# Editing a nanobody against a ParE-like toxin domain

A lone glutamate sits among arginines on a helix near the N terminus of the target, a bacterial ParE-like toxin domain-containing protein. The site also takes in strands bearing valine and phenylalanine, and a helix near the C terminus.

Target sequence: MTSDTTREFRRRLAALSPDVRAYARRAYARWMRDPWHPSLQFKTIHQTLPIYSVRIGLHWRAIGVKRDDMIVWFWIGSHKHYDQKVEQLRRTQ

Starting nanobody: QVQLVETGGGLVQPGGSLRLSCTASGFPFSFFTMTWYRQAPGKQRELVAVIFGDDGSTNYTDSVRGRFTISRDNTKNMVYLQMNSLKPEDTAVYYCNVDSLGSWGQGTQVTVSS

This is the structural model for those sequences.
Amino acid sequence: MTSDTTREFRRRLAALSPDVRAYARRAYARWMRDPWHPSLQFKTIHQTLPIYSVRIGLHWRAIGVKRDDMIVWFWIGSHKHYDQKVEQLRRTQ
Amino acid sequence: QVQLVETGGGLVQPGGSLRLSCTASGFPFSFFTMTWYRQAPGKQRELVAVIFGDDGSTNYTDSVRGRFTISRDNTKNMVYLQMNSLKPEDTAVYYCNVDSLGSWGQGTQVTVSS
Repeated sequence: MTSDTTREFRRRLAALSPDVRAYARRAYARWMRDPWHPSLQFKTIHQTLPIYSVRIGLHWRAIGVKRDDMIVWFWIGSHKHYDQKVEQLRRTQ
Repeated sequence: QVQLVETGGGLVQPGGSLRLSCTASGFPFSFFTMTWYRQAPGKQRELVAVIFGDDGSTNYTDSVRGRFTISRDNTKNMVYLQMNSLKPEDTAVYYCNVDSLGSWGQGTQVTVSS
């Protein structure tokens, strides 16, 4: 499974603290070796669209959409903002 | 399955107008930047207009600025390109695209001729 990122994702990531960016790099390295590693909590979050989330450190998550054998990461944020984003995504058809 | 379907092309006289539509499915549309490209015979595909997913801002290649308007309807998963003051050099196949997902449809032909 491969991955790519959107402009929106990269802009959000660049706005986060250096510590969070380091957490994201470590999570990405682990995901590349084993996307299904339990610590990542890599899982679907939408009933019909192939939208996934992954855990980044204790307090952060990223969201991506799967196309073929590739995940395109389009959002990253704190777990508090994540709950709001998941609700917004579930209203998307 | 990411799908993008372009419609609205046709034959039009110089100075005329057309509105292109793009129907999108298979991804969370409102979160993604959408673009229009065009390809004239014998030329490389070129960017025409972009509408950004995060703030809805737009940008245009210089040759269409002031004449073309990109817009979107997130409730219908649609992207539009309103083309006014059309010129023969606008003749091309027009494609909508979500760059990060890499899908292309068949496009819609726009021909500007007297």

Numbering runs sequentially along each chain, without an antibody scheme. All structures and binding outcomes here are computed predictions, not measurements.

At the start, the binder's CDR1 loop rests Pro28, Phe31 and Phe32 against target Phe74. CDR2 meets that glutamate, target Glu8, and its neighbours Arg7 and Arg11, while CDR3 reaches target Thr6, Arg67 and Val72. Each trial edits the template, meaning the best design so far.

## F32V+D54E

Q: How does F32V+D54E affect the binder compared with the template?

A: It is predicted to underperform by a wide margin. In the template, Phe32 lies against target Thr6, Val65 and Phe74, and Asp54 forms a salt bridge with target Arg11. Shrinking the first or lengthening the second could spoil the fit, but the variant has no reliable pose to show which.

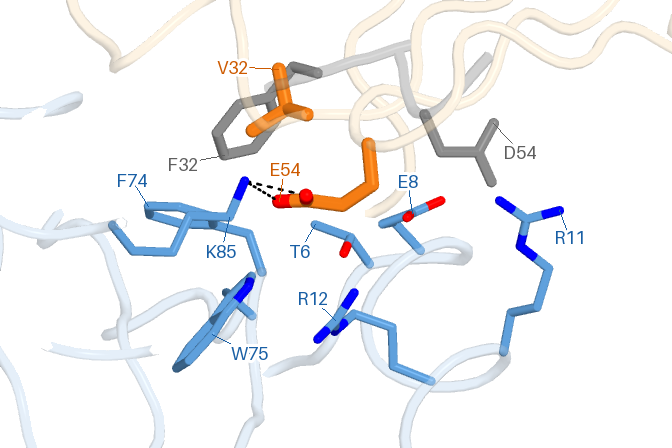
F32V+D54E near target Thr6, Glu8, Arg11 and Phe74, with old side chains gray, new ones orange and target residues blue. Dashes in these pictures mark polar contacts in a single prediction; the text goes by what most predictions agree on, which may be fewer bonds.

## D54N

Q: Is complex formation favoured or disfavoured by D54N?

A: Strongly disfavoured, the prediction says. Asparagine keeps the size of binder Asp54 but lacks its charge. The variant cannot be placed with confidence, yet this single edit suggests that the acid facing target Arg11 matters.

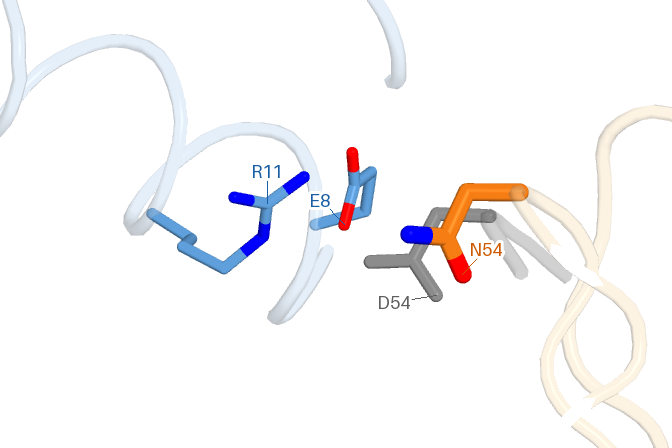
D54N beside target Glu8 and Arg11.

## F31Y+S103W

Q: What does F31Y+S103W do to recognition of the target?

A: Predicted recognition suffers. Binder Phe31 nestles among target Phe74, Lys85, Gln88 and Leu89, where an added hydroxyl may be hard to bury. Tryptophan replaces the small binder Ser103, which hydrogen-bonds to target Arg67. Without a dependable pose, either edit could be responsible.

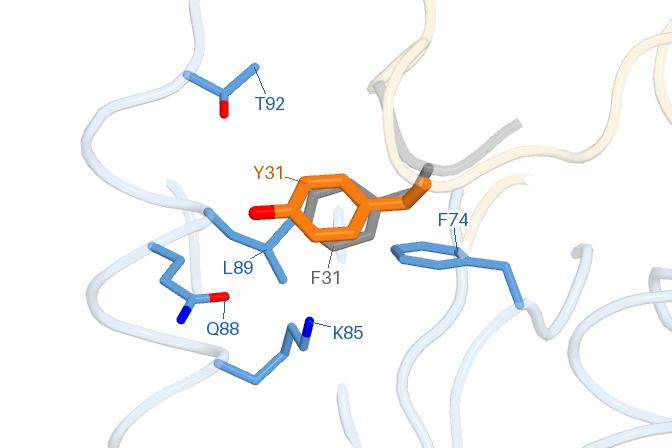
F31Y among target Phe74, Lys85, Gln88 and Leu89.

## T33E+S100P+L101F

Q: Is binding lower or higher after T33E+S100P+L101F?

A: Predicted binding is much higher, and this becomes the template. The binder shifts position. Where its Thr33 hydrogen-bonds to target Glu8, Glu33 forms a salt bridge with target Arg7 and bonds to the backbone of Arg7 and Glu8, despite the latter's like charge.

In CDR3, Ser100 touches target Thr6, whereas Pro100 also covers target Val65, Val72 and Phe74 and accepts a backbone hydrogen bond from Arg67. Binder Phe101 trades leucine's contacts with target Arg67 and Val72 for Leu49 and Val65. Charge pairing and nonpolar packing plausibly both help, but the edits share the credit.

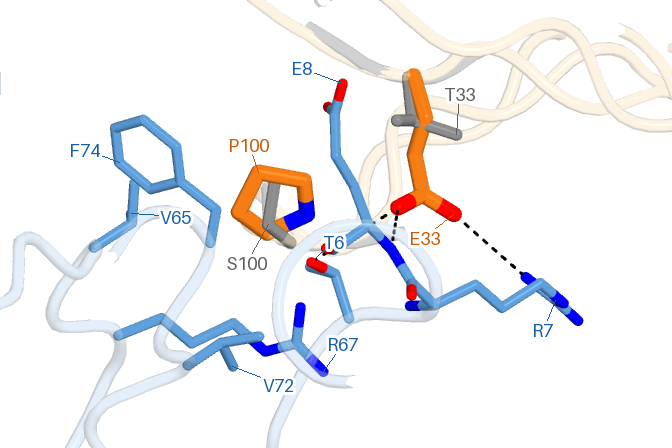
S100P and T33E near target Arg7, Glu8, Val65 and Phe74, with the old binder laid onto the new pose.

## F52K

Q: Is it correct that F52K outperforms the template?

A: No, it is predicted to fall far behind. Binder Phe52 in CDR2 spreads across target Arg7, Glu8 and Arg11. Lysine keeps only Arg11, bringing positive charges together. The pose moves and binder Asp54 loses its bridge to that arginine, so repulsion and lost packing probably both contribute.

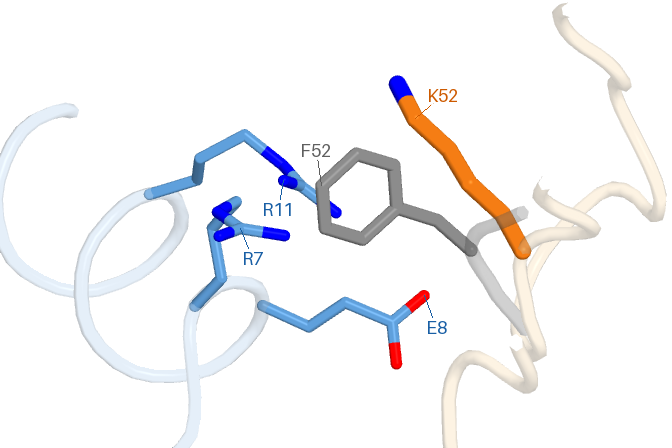
F52K beside target Arg7, Glu8 and Arg11.

## D99E

Q: How does D99E compare with the template?

A: It is expected to outperform it, and the edit is carried forward. Binder Asp99 in CDR3 rests on target Thr6, while Glu99 forms a salt bridge with target Arg7. The extra methylene apparently lets the same charge reach a partner.

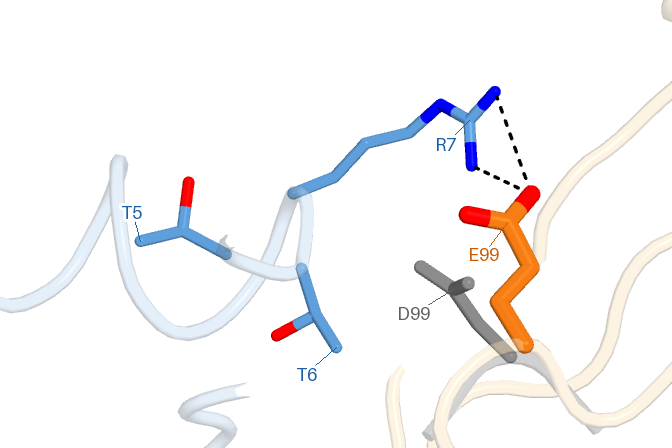
D99E beside target Thr5, Thr6 and Arg7.

## F27Y+F52Y+G53I

Q: Does F27Y+F52Y+G53I favour or disfavour the complex?

A: The modelled complex is disfavoured. Binder position 27 stays peripheral, and Tyr52 keeps phenylalanine's partners. Ile53 adds packing on target Glu8 and Phe74, but binder Asp54 lets go of Glu8, and binder Ser57 loses its hydrogen bond to target Arg11. Added bulk may unsettle CDR2.

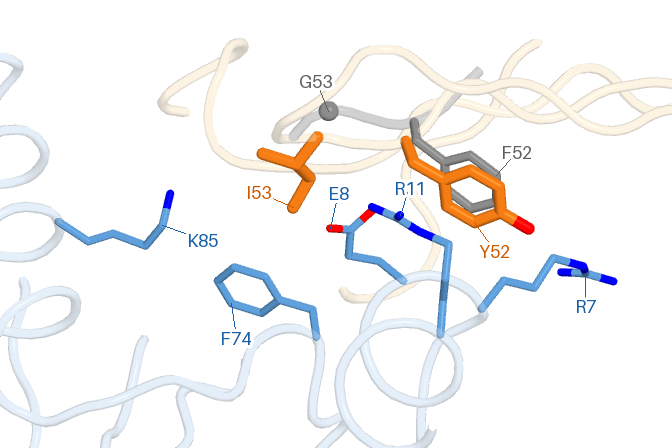
F52Y and G53I near target Arg7, Glu8, Arg11 and Phe74.

## F32L+G53V+P100N

Q: How well is the target recognised after F32L+G53V+P100N?

A: Computed recognition suffers greatly. Binder Asn100 gives up proline's contacts with target Thr6, Val65, Val72 and Arg67, and only grazes Met70. Binder Leu32 keeps target Phe74 but loses Val65, while Val53 retains glycine's backbone bond to target Glu8. Thinner coverage of the nonpolar strands is a likely cost.

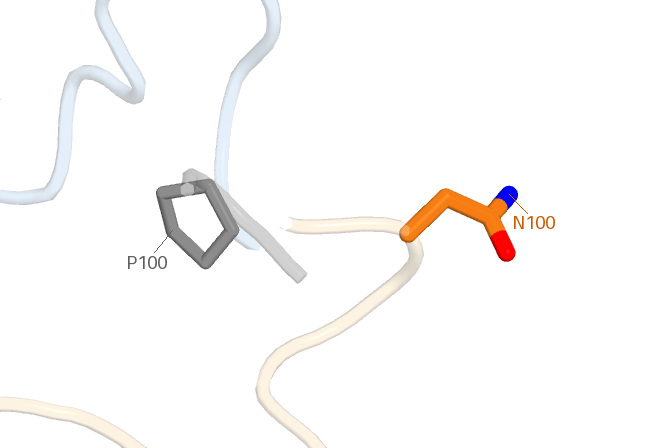
P100N, with the old binder laid onto the new pose and no target residue near enough to draw.

## F27N+G53N+P100Y

Q: Does F27N+G53N+P100Y raise or lower binding?

A: Predicted binding is much lower. Both asparagines keep their predecessors' contacts. Binder Tyr100 retains the bond to target Arg67 and reaches Asp4 and Thr5, but leaves Val65. Binder Phe31 also trades target Lys85 and Gln88 for Ile51 and Phe74. The large ring may disturb the fit, though the contacts give no clear cause.

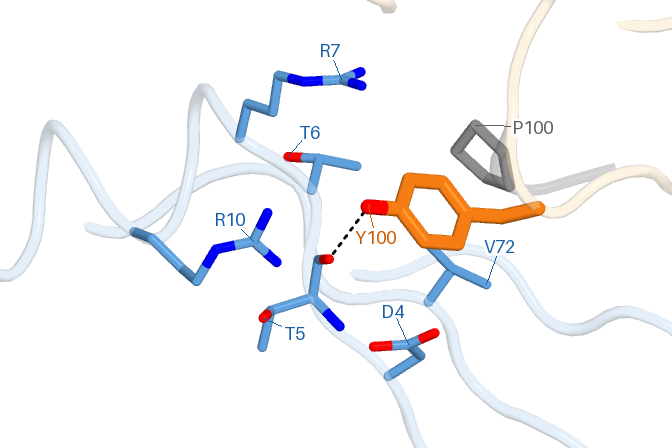
P100Y near target Asp4, Thr5, Thr6 and Val72, with the old binder laid onto the new pose.

## F29L+F52H+F101I

Q: Would F29L+F52H+F101I outperform the template?

A: No, it is expected to underperform severely. Binder His52 hydrogen-bonds to target Glu8 but loses phenylalanine's packing along the helix. Binder Ile101 likewise exchanges packing on target Leu49 and Val65 for a backbone bond to Arg67. Binder position 29 has no lasting contact either way. The new bonds seem a poor substitute for broad ring contacts.

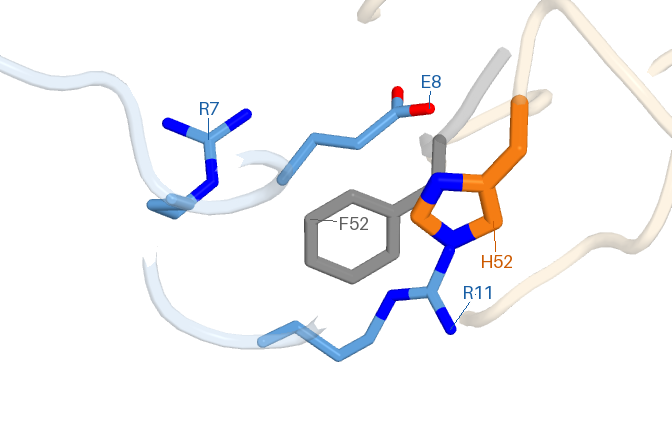
F52H beside target Arg7, Glu8 and Arg11.

## E33Y+F101E+G102Q

Q: How does E33Y+F101E+G102Q fare against the template?

A: It is predicted to do far worse. No trustworthy pose emerges, so the explanation rests on the template. Binder Tyr33 removes an acid paired with target Arg7, and Glu101 puts charge where a ring meets target Leu49 and Val65. Binder Gly102 only brushes target Arg67 to begin with.

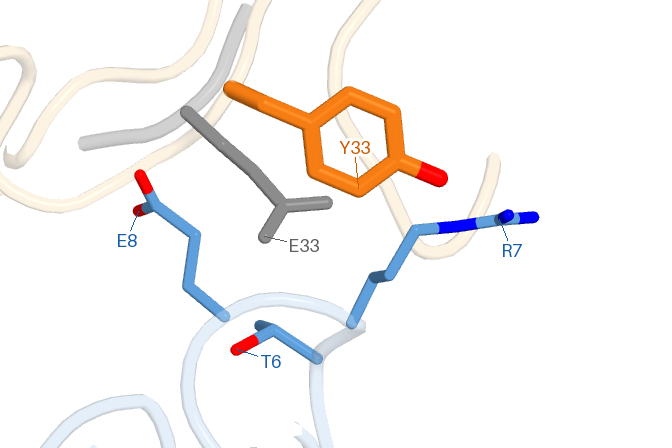
E33Y beside target Thr6, Arg7 and Glu8.

## G53Y+G102D

Q: Is complex formation favoured or disfavoured by G53Y+G102D?

A: Disfavoured, in the prediction. Binder Tyr53 keeps the backbone bond to target Glu8 and leans on it, while binder Asp54 loses its own packing there. Asp102 meets target Arg67 without forming a salt bridge. Replacing these glycines may strain the loops, but the contacts explain little.

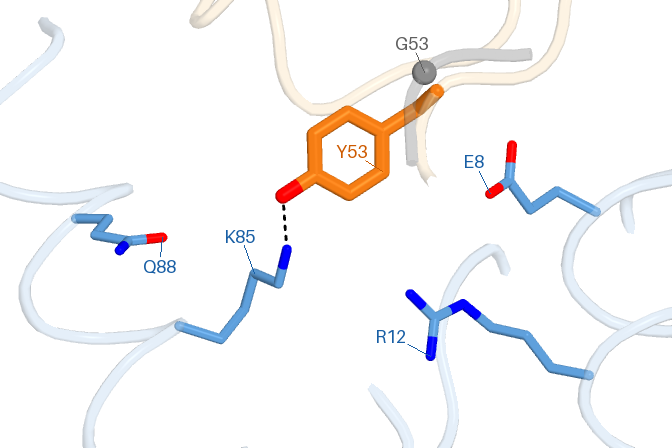
G53Y near target Glu8, Arg12, Lys85 and Gln88.

## P100L+G102R

Q: What is the effect of P100L+G102R on recognition?

A: Modelled recognition drops sharply. Binder Leu100 covers the nonpolar strands but lacks proline's backbone bond to target Arg67. Binder Arg102 bridges to target Asp68, yet sits beside the like-charged Arg67. Binder Glu33 also loses its packing and backbone bond at target Arg7. These costs appear to outweigh the gains.

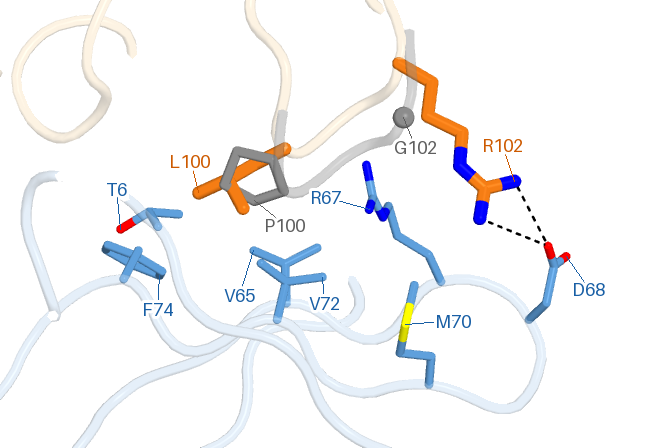
P100L+G102R near target Val65, Arg67, Asp68 and Phe74.

## F29W+D54I

Q: Is binding lower or higher after F29W+D54I?

A: Computed binding is far lower. In this template, Asp54 bridges to target Arg11 and Arg12. Ile54 still touches target Glu8 and Arg12 but cannot pair charges, and binder Trp29 finds no steady partner. The lost acid is the likelier cause, in line with D54N.

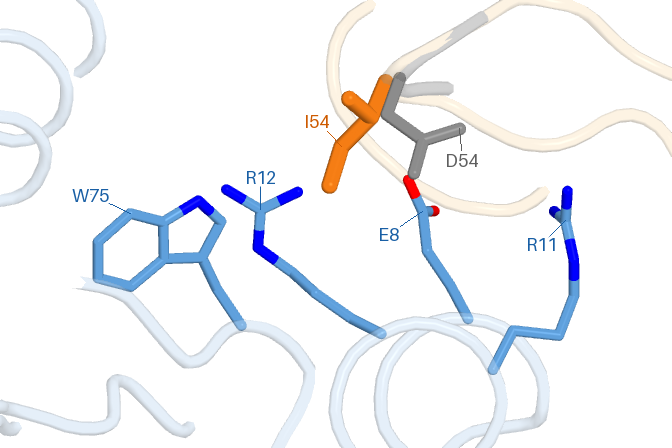
D54I near target Glu8, Arg11, Arg12 and Trp75.

## E33T+F52G+P100S

Q: Is it correct that E33T+F52G+P100S outperforms the template?

A: No, its predicted binding is far weaker. Binder Thr33 has a hydrogen bond to target Arg7 in place of the salt bridge, and Gly52 scarcely reaches the helix. Binder Ser100 bonds to target Asp4 and Thr5 and keeps Val72, but loses Thr6, Val65 and Arg67. The pose shifts, plausibly because helix and strand contacts weaken together.

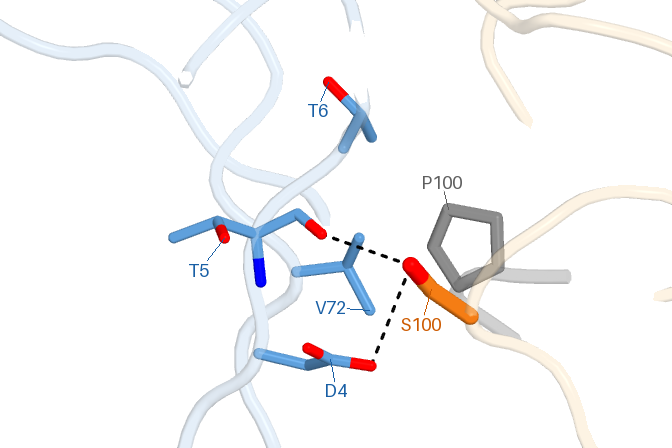
P100S near target Asp4, Thr5, Thr6 and Val72, with the old binder laid onto the new pose.

## F29I+G53A

Q: How does F29I+G53A compare with the template?

A: It is predicted to outperform the template and replaces it. Binder Ile29, like phenylalanine, has no steady target contact, and Ala53 keeps the backbone bond to target Glu8. Elsewhere, binder Pro100 gains target Phe74 and binder Asp54 packs against target Arg12, while some CDR1 contacts go. An effect on loop shape is possible, but the contacts do not show which edit helps.

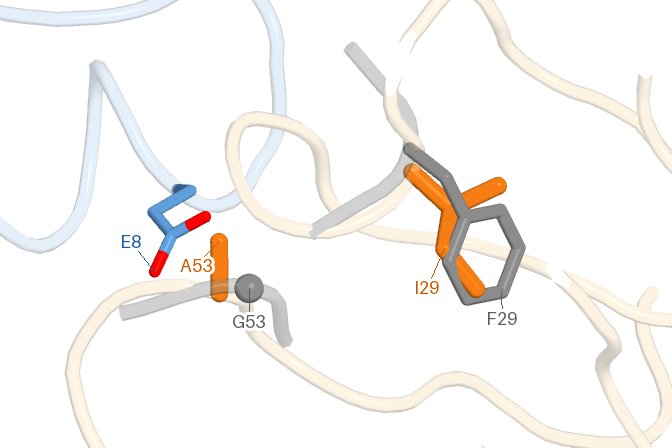
F29I+G53A with target Glu8.

## P100I

Q: Does P100I favour or disfavour the complex?

A: The computed complex is disfavoured. Binder Ile100 touches target Thr6, Val65, Val72 and Phe74, just as proline does. It loses the backbone bond to target Arg67, although binder Glu99 picks one up. With packing so similar, proline's advantage may lie in its ring holding CDR3 in shape.

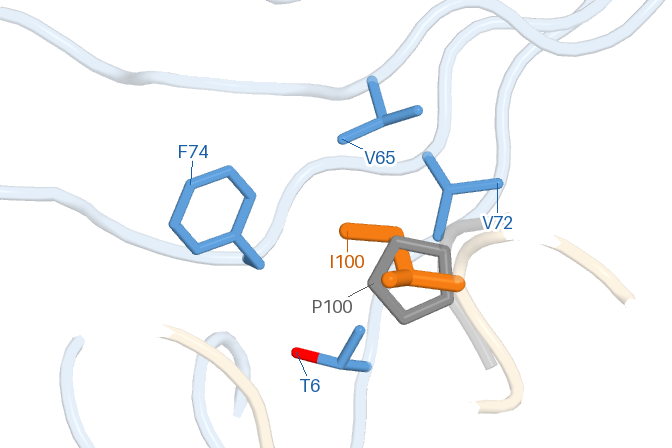
P100I among target Thr6, Val65, Val72 and Phe74.

## G26W+P28L+F101L

Q: What happens to recognition with G26W+P28L+F101L?

A: Predicted recognition suffers badly. Binder Trp26 only skims target Leu49, as glycine does, and Leu28 keeps proline's contact with target Thr92. Binder Leu101 holds target Val65 but no longer reaches Leu49, and binder Phe31, Phe32 and Glu33 each lose some packing. The missing ring and a disturbed CDR1 could both contribute.

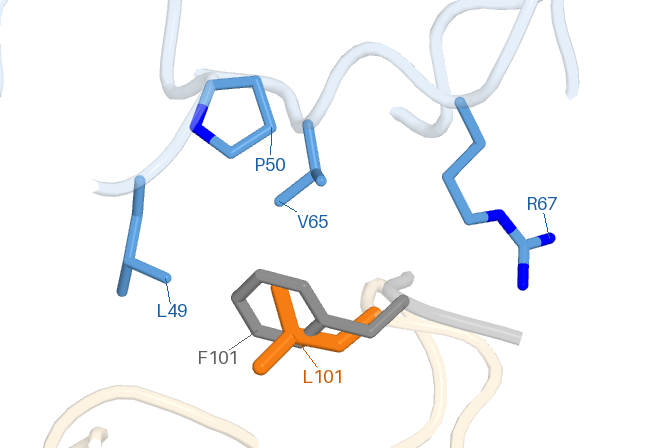
F101L near target Leu49, Pro50, Val65 and Arg67.

## What this target wants from a binder

The best design carries F29I+T33E+G53A+D99E+S100P+L101F. It is predicted to bind far better than the start, with a confidently modelled interface.

Final sequence: QVQLVETGGGLVQPGGSLRLSCTASGFPISFFEMTWYRQAPGKQRELVAVIFADDGSTNYTDSVRGRFTISRDNTKNMVYLQMNSLKPEDTAVYYCNVEPFGSWGQGTQVTVSS

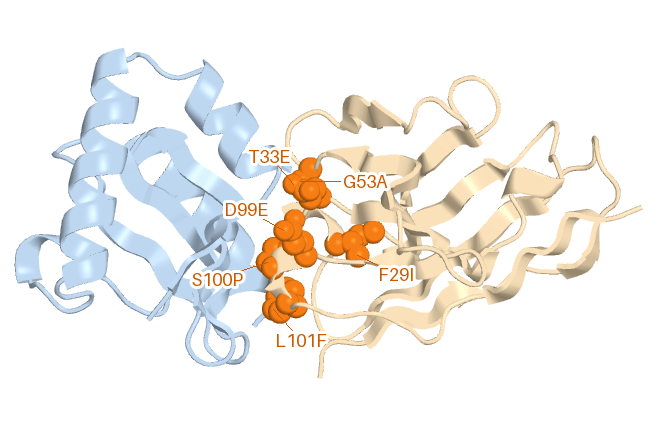
The final complex, with the target pale blue, the binder pale orange and side chains that differ from the start as orange spheres.

Along the target's arginine-rich helix, the predictions favour acids around an aromatic ring. Binder Glu33 and Glu99 pair with target Arg7, binder Asp54 with target Arg12, and binder Asp55 with target Arg11, while binder Phe52 lies across the helix. Single edits support glutamate's reach at 99, the charge at 54, and phenylalanine over lysine at 52.

On the nonpolar surface around target Val65 and Phe74, they favour a rigid proline at binder position 100 and phenylalanines at 32 and 101, with binder Phe31 against the C-terminal helix. Support for those phenylalanines, and for a small residue at binder position 53, comes only from combined edits.

The predictions argue against removing the acids, placing positive charge beside target Arg11 or Arg67, and replacing the interface rings with smaller or more polar side chains. A new contact is not enough when established ones are lost to make it.